# A minibinder against an Hpt domain: hydrophobic ground among charges

The site on this target, an Hpt domain-containing protein from a Bacteroidota bacterium, posed a familiar chemical problem. Its helices displayed leucine, valine and methionine side chains close to glutamates and lysines. A binder had to cover the oily ground while accommodating the charges around it. All structures and binding effects described here came from computation, and none were measured.

Target sequence: MHTNLDYLRKVTESNEDMMKELIVIFKDQSLQLMDQLTGALQNKDWKAIAQLAHKAKSNVAVMGMQEMADELKKLELWAREQKNTEEYGKIIEKYKLVTQEALNELKEYLI

Starting binder sequence: SREELLALARRLYDKVAPKHAKHKAKLAALEAEAGGDEEEVDEQEDEVDPYEMMAETLGKAVRKLAQ

In the starting model, helix 1 of the 67-residue binder lay along the target's Thr12 to Met18 stretch. Helix 2 crossed a surface that included the target's Tyr7, Leu22, Ile25 and Val62. Each mutation was made in the working design, meaning the best binder so far, and was judged against it.

## Helix 2 near the target's His54 and Tyr7

The Glu52Asp mutant's predicted grip on the target was no tighter or looser than before. The binder's Glu52 had only grazed the target's His54, and the shorter aspartate made no lasting contact. With so little to lose, this position apparently tolerated a shorter acid. Glu52 stayed.

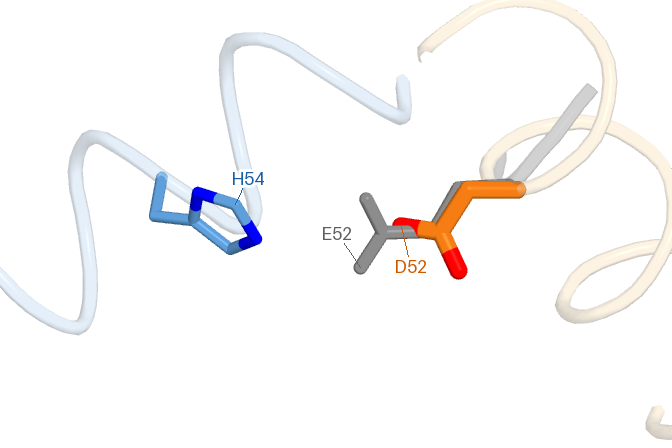
Glu52Asp near the target's His54, with the old side chain in gray, the new one in orange and target residues in blue. These views use one predicted model apiece and draw its polar contacts as dashes; the text goes by what most predictions agree on, which may be fewer bonds.

The Met54Asn mutant was predicted to bind far less tightly than the working design. The binder's Met54 had rested against the target's Tyr7, Leu8, Val11 and Val62, and with asparagine there the complex could not be modelled reliably. A short polar amide would fill that hydrophobic space poorly and shed water without finding hydrogen-bond partners, which probably explained the loss.

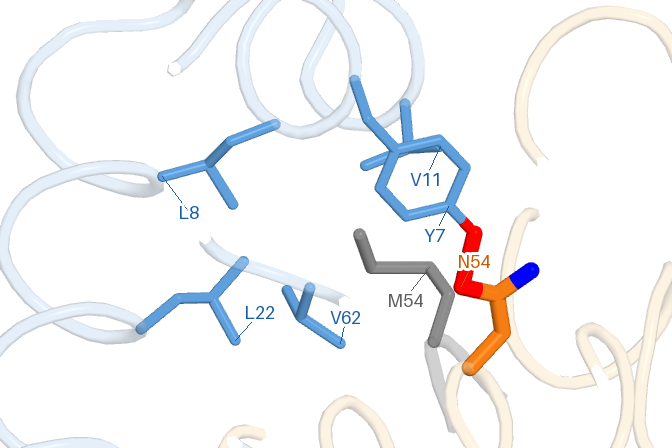
Met54Asn with the target's Tyr7, Leu8, Val11, Leu22 and Val62.

## Helix 1 against the target's Glu13 and Met18

For Arg11Glu, the model expected binding to fall. The binder's Arg11 had formed a salt bridge with Glu13, in a loop of the target, while the mutant had no dependable bound arrangement. Reversing the charge likely turned an attraction into a repulsion.

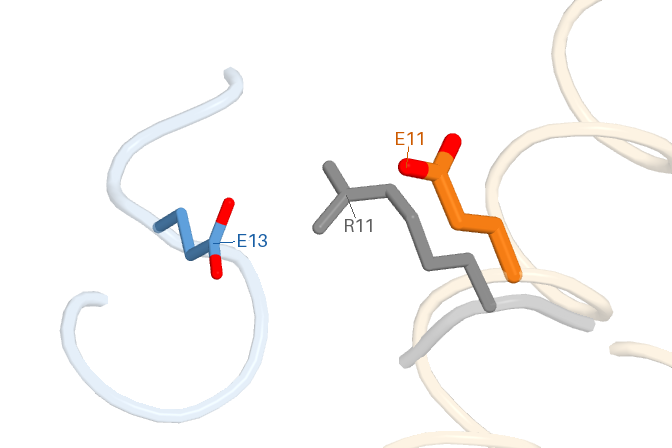
Arg11Glu beside the target's Glu13.

Next to the working design, the Ala9Glu mutant was predicted to bind much worse. The methyl group of the binder's Ala9 had sat against the target's Met18, and with glutamate the model settled on no convincing placement. Alanine lets a helix approach a surface closely, so a longer, polar side chain may simply not have fitted. The target's nearby Glu21 could also have repelled the new charge.

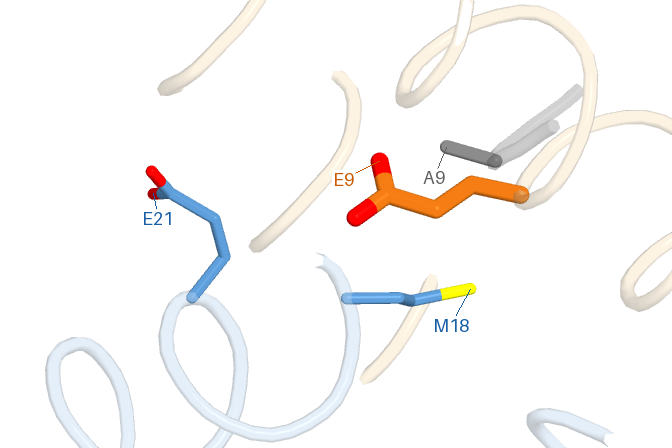
Ala9Glu with the target's Met18 and Glu21.

## Helix 2 from the target's Tyr7 to Ile25

Predicted binding after Met54Arg was weaker. The methionine's packing on the target's Tyr7, Leu8, Val11 and Val62 again gave way to an uncertain complex, though the setback was smaller than with asparagine. Arginine's long carbon stem might have replaced part of the methionine, but both mutants suggested that polar end groups were unwelcome here. The working design remained the starting sequence.

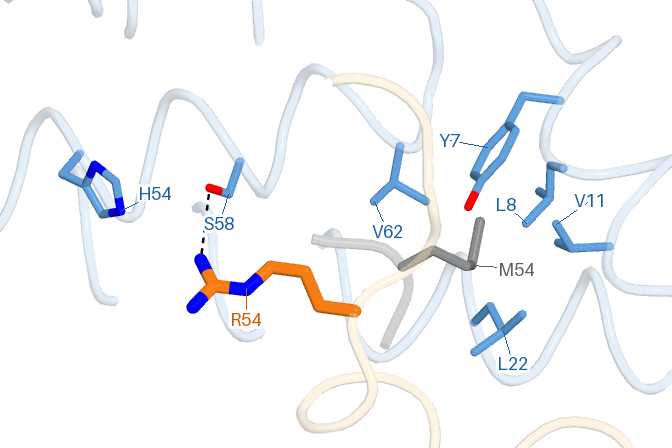
Met54Arg among the target's Tyr7, Leu8, Val11, Leu22, His54, Ser58 and Val62.

The prediction for Pro50Arg placed it far above the working design. The binder's Pro50 had made a backbone hydrogen bond to the target's Tyr7, whereas arginine lay against both Tyr7 and the target's Ala61. Elsewhere, the binder's Met53 traded the target's Ala61 for Asn59, its Glu56 formed a salt bridge with the target's Lys55, and its Thr57 reached the target's Ile25.

Arginine offers a long stem and a flat end group, both able to pack on a surface while the charge stays near water. That extra coverage, with a possible reseating of helix 2 once the proline was gone, plausibly accounted for the gain. This mutant became the working design.

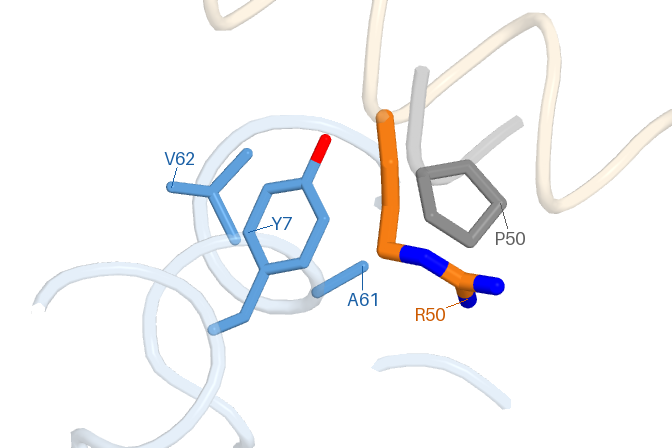
Pro50Arg with the target's Tyr7, Ala61 and Val62.

The Lys60Tyr mutant's computed grip was much looser than before. The binder's Lys60 had leaned on the target's Ile25, with its charge close to the target's Lys55. Tyrosine kept the Ile25 contact and removed that pairing of like charges, but the salt bridge from the binder's Glu56 to Lys55 disappeared. A rigid ring may have disturbed a spot that a flexible chain could follow. Removing an apparent repulsion had not been enough.

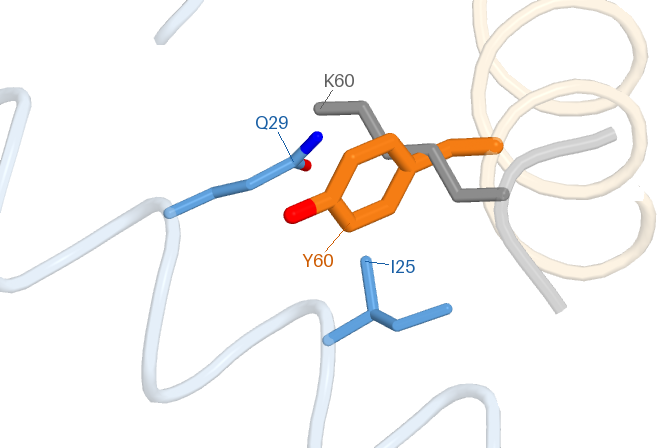
Lys60Tyr with the target's Ile25 and Gln29.

## Along the target's Thr12, Lys57 and Asp17

The Leu12Ile mutant was expected to bind less tightly than the working design. The binder's Leu12 had packed against the target's Thr12 and Glu13, while isoleucine touched the target's Val11 and Thr12. The two side chains are isomers, but isoleucine branches nearer the backbone, and that shape seemingly suited the loop less well.

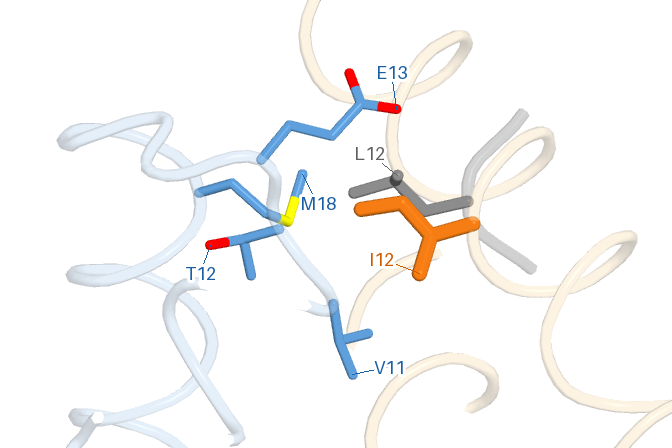
Leu12Ile with the target's Val11, Thr12, Glu13 and Met18.

For Asp49His, the model expected binding to fall sharply. The binder's Asp49 had formed a salt bridge with the target's Lys57. Histidine rested on Lys57 and the target's Ser58 but offered no negative charge. The contacts that had arrived with Arg50 at the binder's Met53, Glu56 and Thr57 also vanished, suggesting that the aspartate helped to position a longer stretch of helix 2.

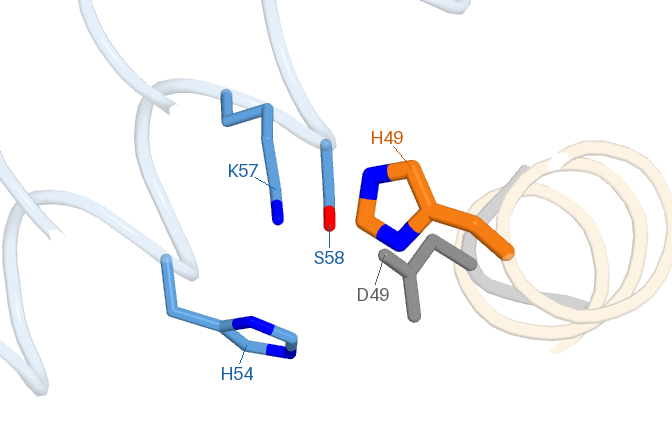
Asp49His with the target's His54, Lys57 and Ser58.

Beside the working design, the Leu5Met mutant was predicted to bind about equally well. Both side chains packed on the target's Asp17 and Met18, so one sizeable nonpolar residue could apparently stand in for another. Leu5 was retained.

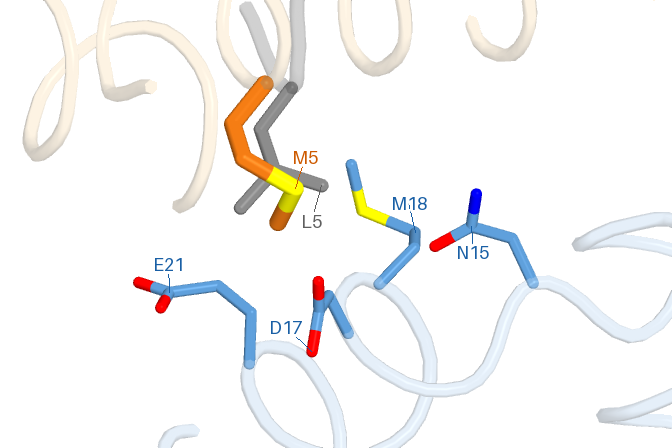
Leu5Met with the target's Asn15, Asp17, Met18 and Glu21.

## The surfaces around the target's Glu21 and Ser58

Modelled binding after Ala61Ile was weaker. The binder's Ala61 had only brushed the target's Glu21, Leu22 and Ile25, and isoleucine packed on all of them as well as Met18. The binder's Glu45 also gained a salt bridge to the target's Lys73, and its Met54 gained contact with the target's Leu22.

However, the binder's Ala9, Leu58 and Lys60 lost their packing on the target's Met18, Leu22 and Ile25, respectively. The larger side chain may have acted as a wedge, making its own contacts at its neighbours' expense.

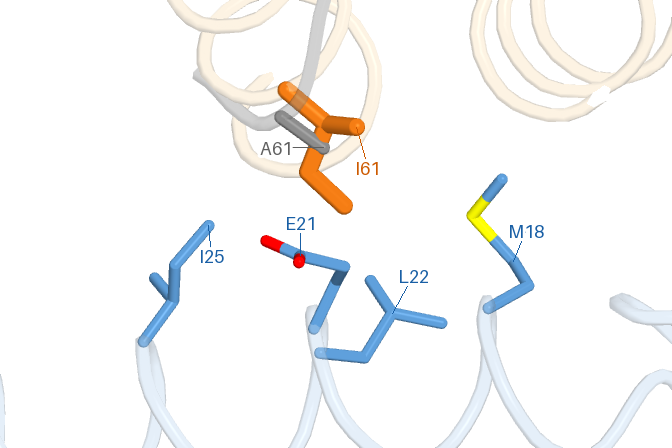
Ala61Ile with the target's Met18, Glu21, Leu22 and Ile25.

The prediction for Met53Ala placed it roughly level with the working design. The binder's Met53 had spread over the target's Lys55, Ser58, Asn59 and Val62, and alanine kept only Ser58. The binder's Glu56 lost its salt bridge, and its Thr57 left the target's Ile25. In exchange, the binder's Glu45 paired with the target's Lys73 and its Arg50 hydrogen-bonded to the target's Gln66, although its Asp46 came near the like-charged Asp70 of the target.

These changes may have offset one another, or the methionine may have gained little from its largely polar partners. Met53 stayed.

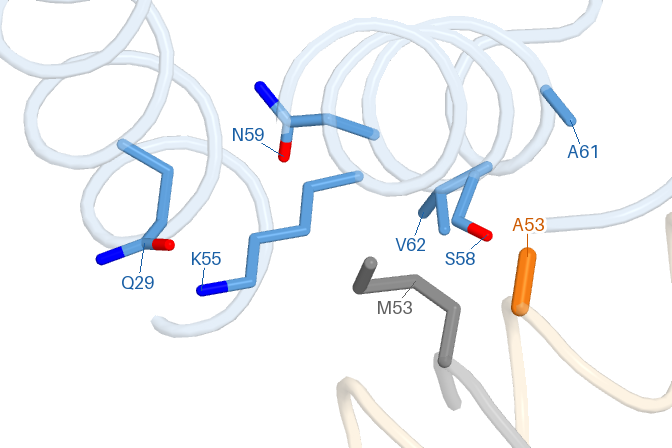
Met53Ala with the target's Gln29, Lys55, Ser58, Asn59, Ala61 and Val62.

The Ala9Gln mutant's predicted grip was far looser than before. Where alanine had touched the target's Met18, glutamine packed on and hydrogen-bonded to the target's Glu21, and the binder shifted position. The binder's Leu5 left the target's Asp17 and Met18, its Leu8 moved from the target's Asn15 to Asp17, and its Arg11 and Leu12 came onto Met18. Since neutral glutamine fared poorly just as glutamate had, size or polarity seemed a better explanation than charge alone.

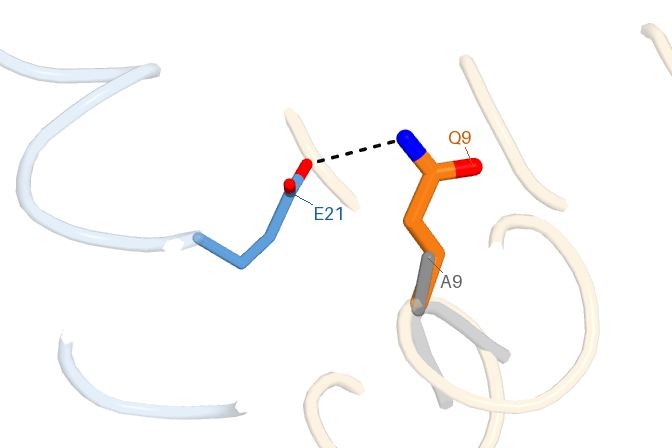
Ala9Gln and the target's Glu21, with the old binder laid onto the new pose.

The Leu65Lys mutant was computed to bind far less tightly than the working design. By this stage the binder's Leu65 only skimmed the target's Glu21, and the lysine version yielded no trustworthy complex, despite offering an opposite charge. The contacts did not explain so large a loss. The leucine may have supported the binder's own fold.

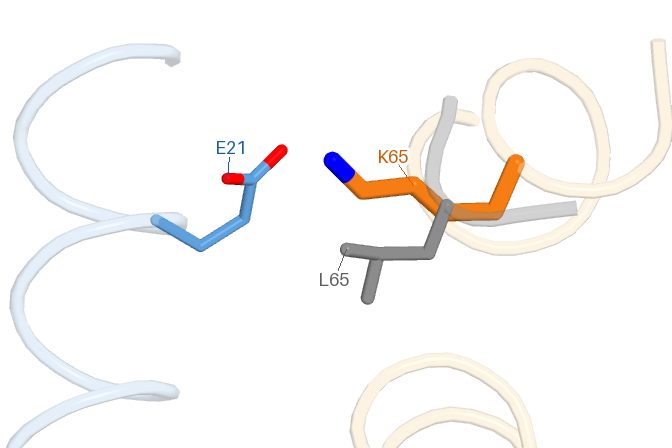
Leu65Lys near the target's Glu21.

For Leu5Asp, the model expected binding to drop steeply. The binder's Leu5 had covered the target's Asp17 and Met18, and with aspartate its placement on the target became uncertain. Methionine had been tolerated here, so the likely trouble was losing nonpolar surface while bringing an acid close to the target's Asp17 and Glu21. The working design still carried only Pro50Arg.

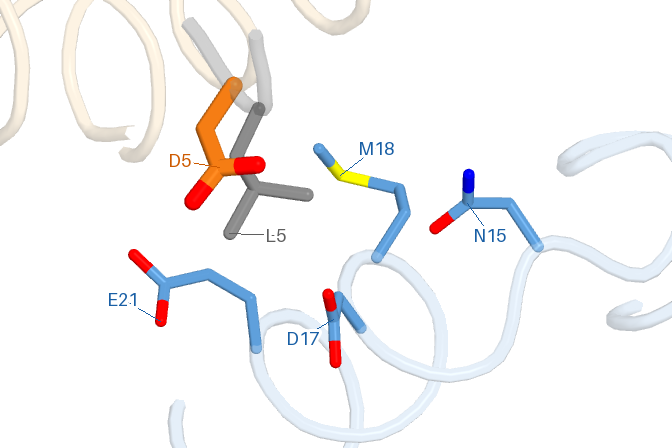
Leu5Asp with the target's Asn15, Asp17, Met18 and Glu21.

## Helix 2 and the target's Tyr7, Lys57 and Leu22

Compared with the working design, the Tyr51His mutant was predicted to bind better. The binder's Tyr51 had made only glancing contact with the target's Tyr7, whereas histidine packed against it. The smaller ring perhaps fitted more closely while still presenting a flat aromatic face. This mutation joined Pro50Arg in the working design.

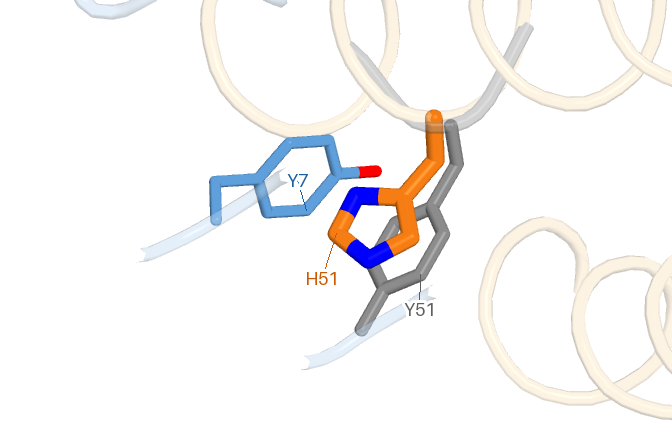
Tyr51His beside the target's Tyr7.

Predicted binding after Asp49Pro was much weaker. Proline gave up the aspartate's salt bridge to the target's Lys57 and leaned on the target's His54 instead, while the binder's His51 gained a hydrogen bond to the target's Tyr7. Proline also constrains the backbone, but the feature it shared with the earlier histidine was the missing negative charge, which made that the simplest reading of both results.

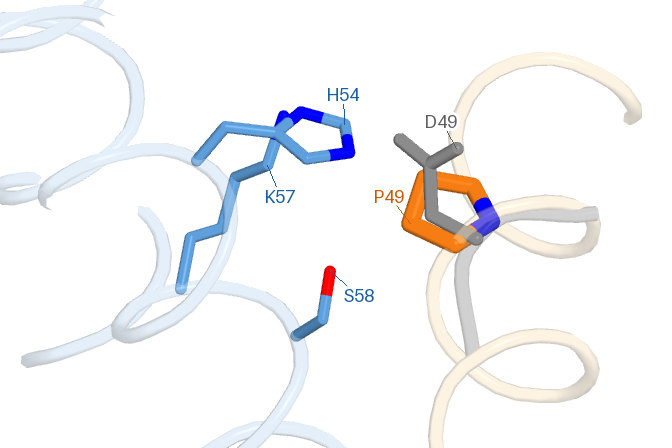
Asp49Pro with the target's His54, Lys57 and Ser58.

The prediction for Thr57Leu put it about level with the working design. The binder's Thr57 had touched the target's Leu22 and Ile25, and leucine met the target's Val62 instead. One hydrophobic contact seemingly replaced another, and Thr57 was kept.

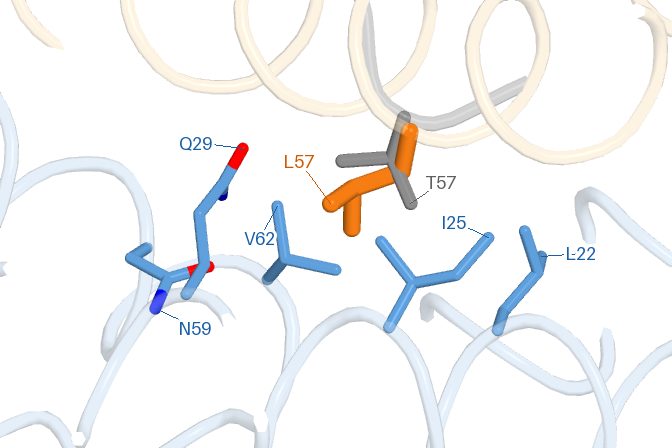
Thr57Leu with the target's Leu22, Ile25, Gln29, Asn59 and Val62.

The Lys15Ala mutant's modelled grip was essentially unchanged. The binder's Lys15 had formed a salt bridge with the target's Glu13, and alanine made no persistent contact. Salt bridges exposed to water often contribute little, and the binder's Arg11 was still available to pair with that glutamate. The mutation was not carried forward.

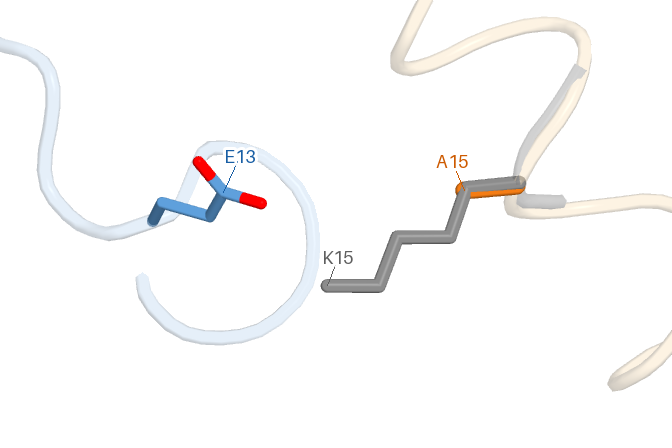
Lys15Ala near the target's Glu13.

## The whole interface

The best design overall carried Pro50Arg and Tyr51His. It was predicted to bind far better than the starting sequence, with a confidently modelled interface.

Final binder sequence: SREELLALARRLYDKVAPKHAKHKAKLAALEAEAGGDEEEVDEQEDEVDRHEMMAETLGKAVRKLAQ

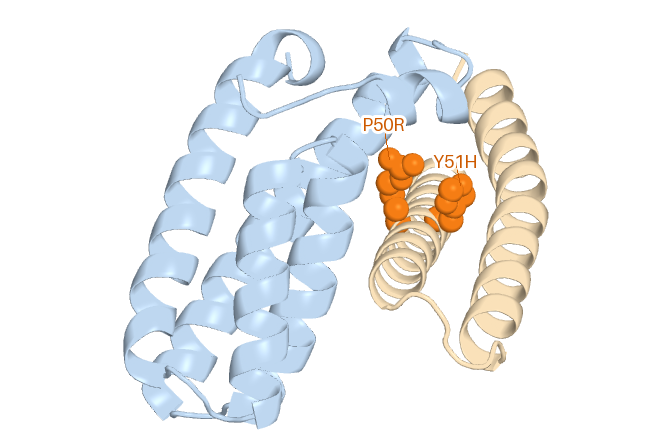
The final complex, with the target in pale blue, the binder in pale orange and the side chains that differ from the start as orange spheres.

## What the target asked of a binder

The predictions favored nonpolar side chains of the right shape over the target's hydrophobic surfaces. On the binder, that meant methionine at 54 against the target's Tyr7 and Val11, leucine or methionine at 5 over the target's Met18, and leucine rather than isoleucine at 12. Small alanines were preferred at binder positions 9 and 61. Around the target's Tyr7, the preferred partners were a long arginine at binder position 50 and a compact histidine at 51.

Charges mattered unevenly. The predictions favored the binder's Asp49 opposite the target's Lys57, and its Arg11 over an acid opposite the target's Glu13, while its Lys15 appeared dispensable. Binder positions 52, 53 and 57 tolerated the replacements tried.

The changes to avoid in the binder were polar or charged groups at 5 and 54, added bulk at 9 and 61, loss of the acid at 49, charge reversal at 11, tyrosine at 60 and lysine at 65.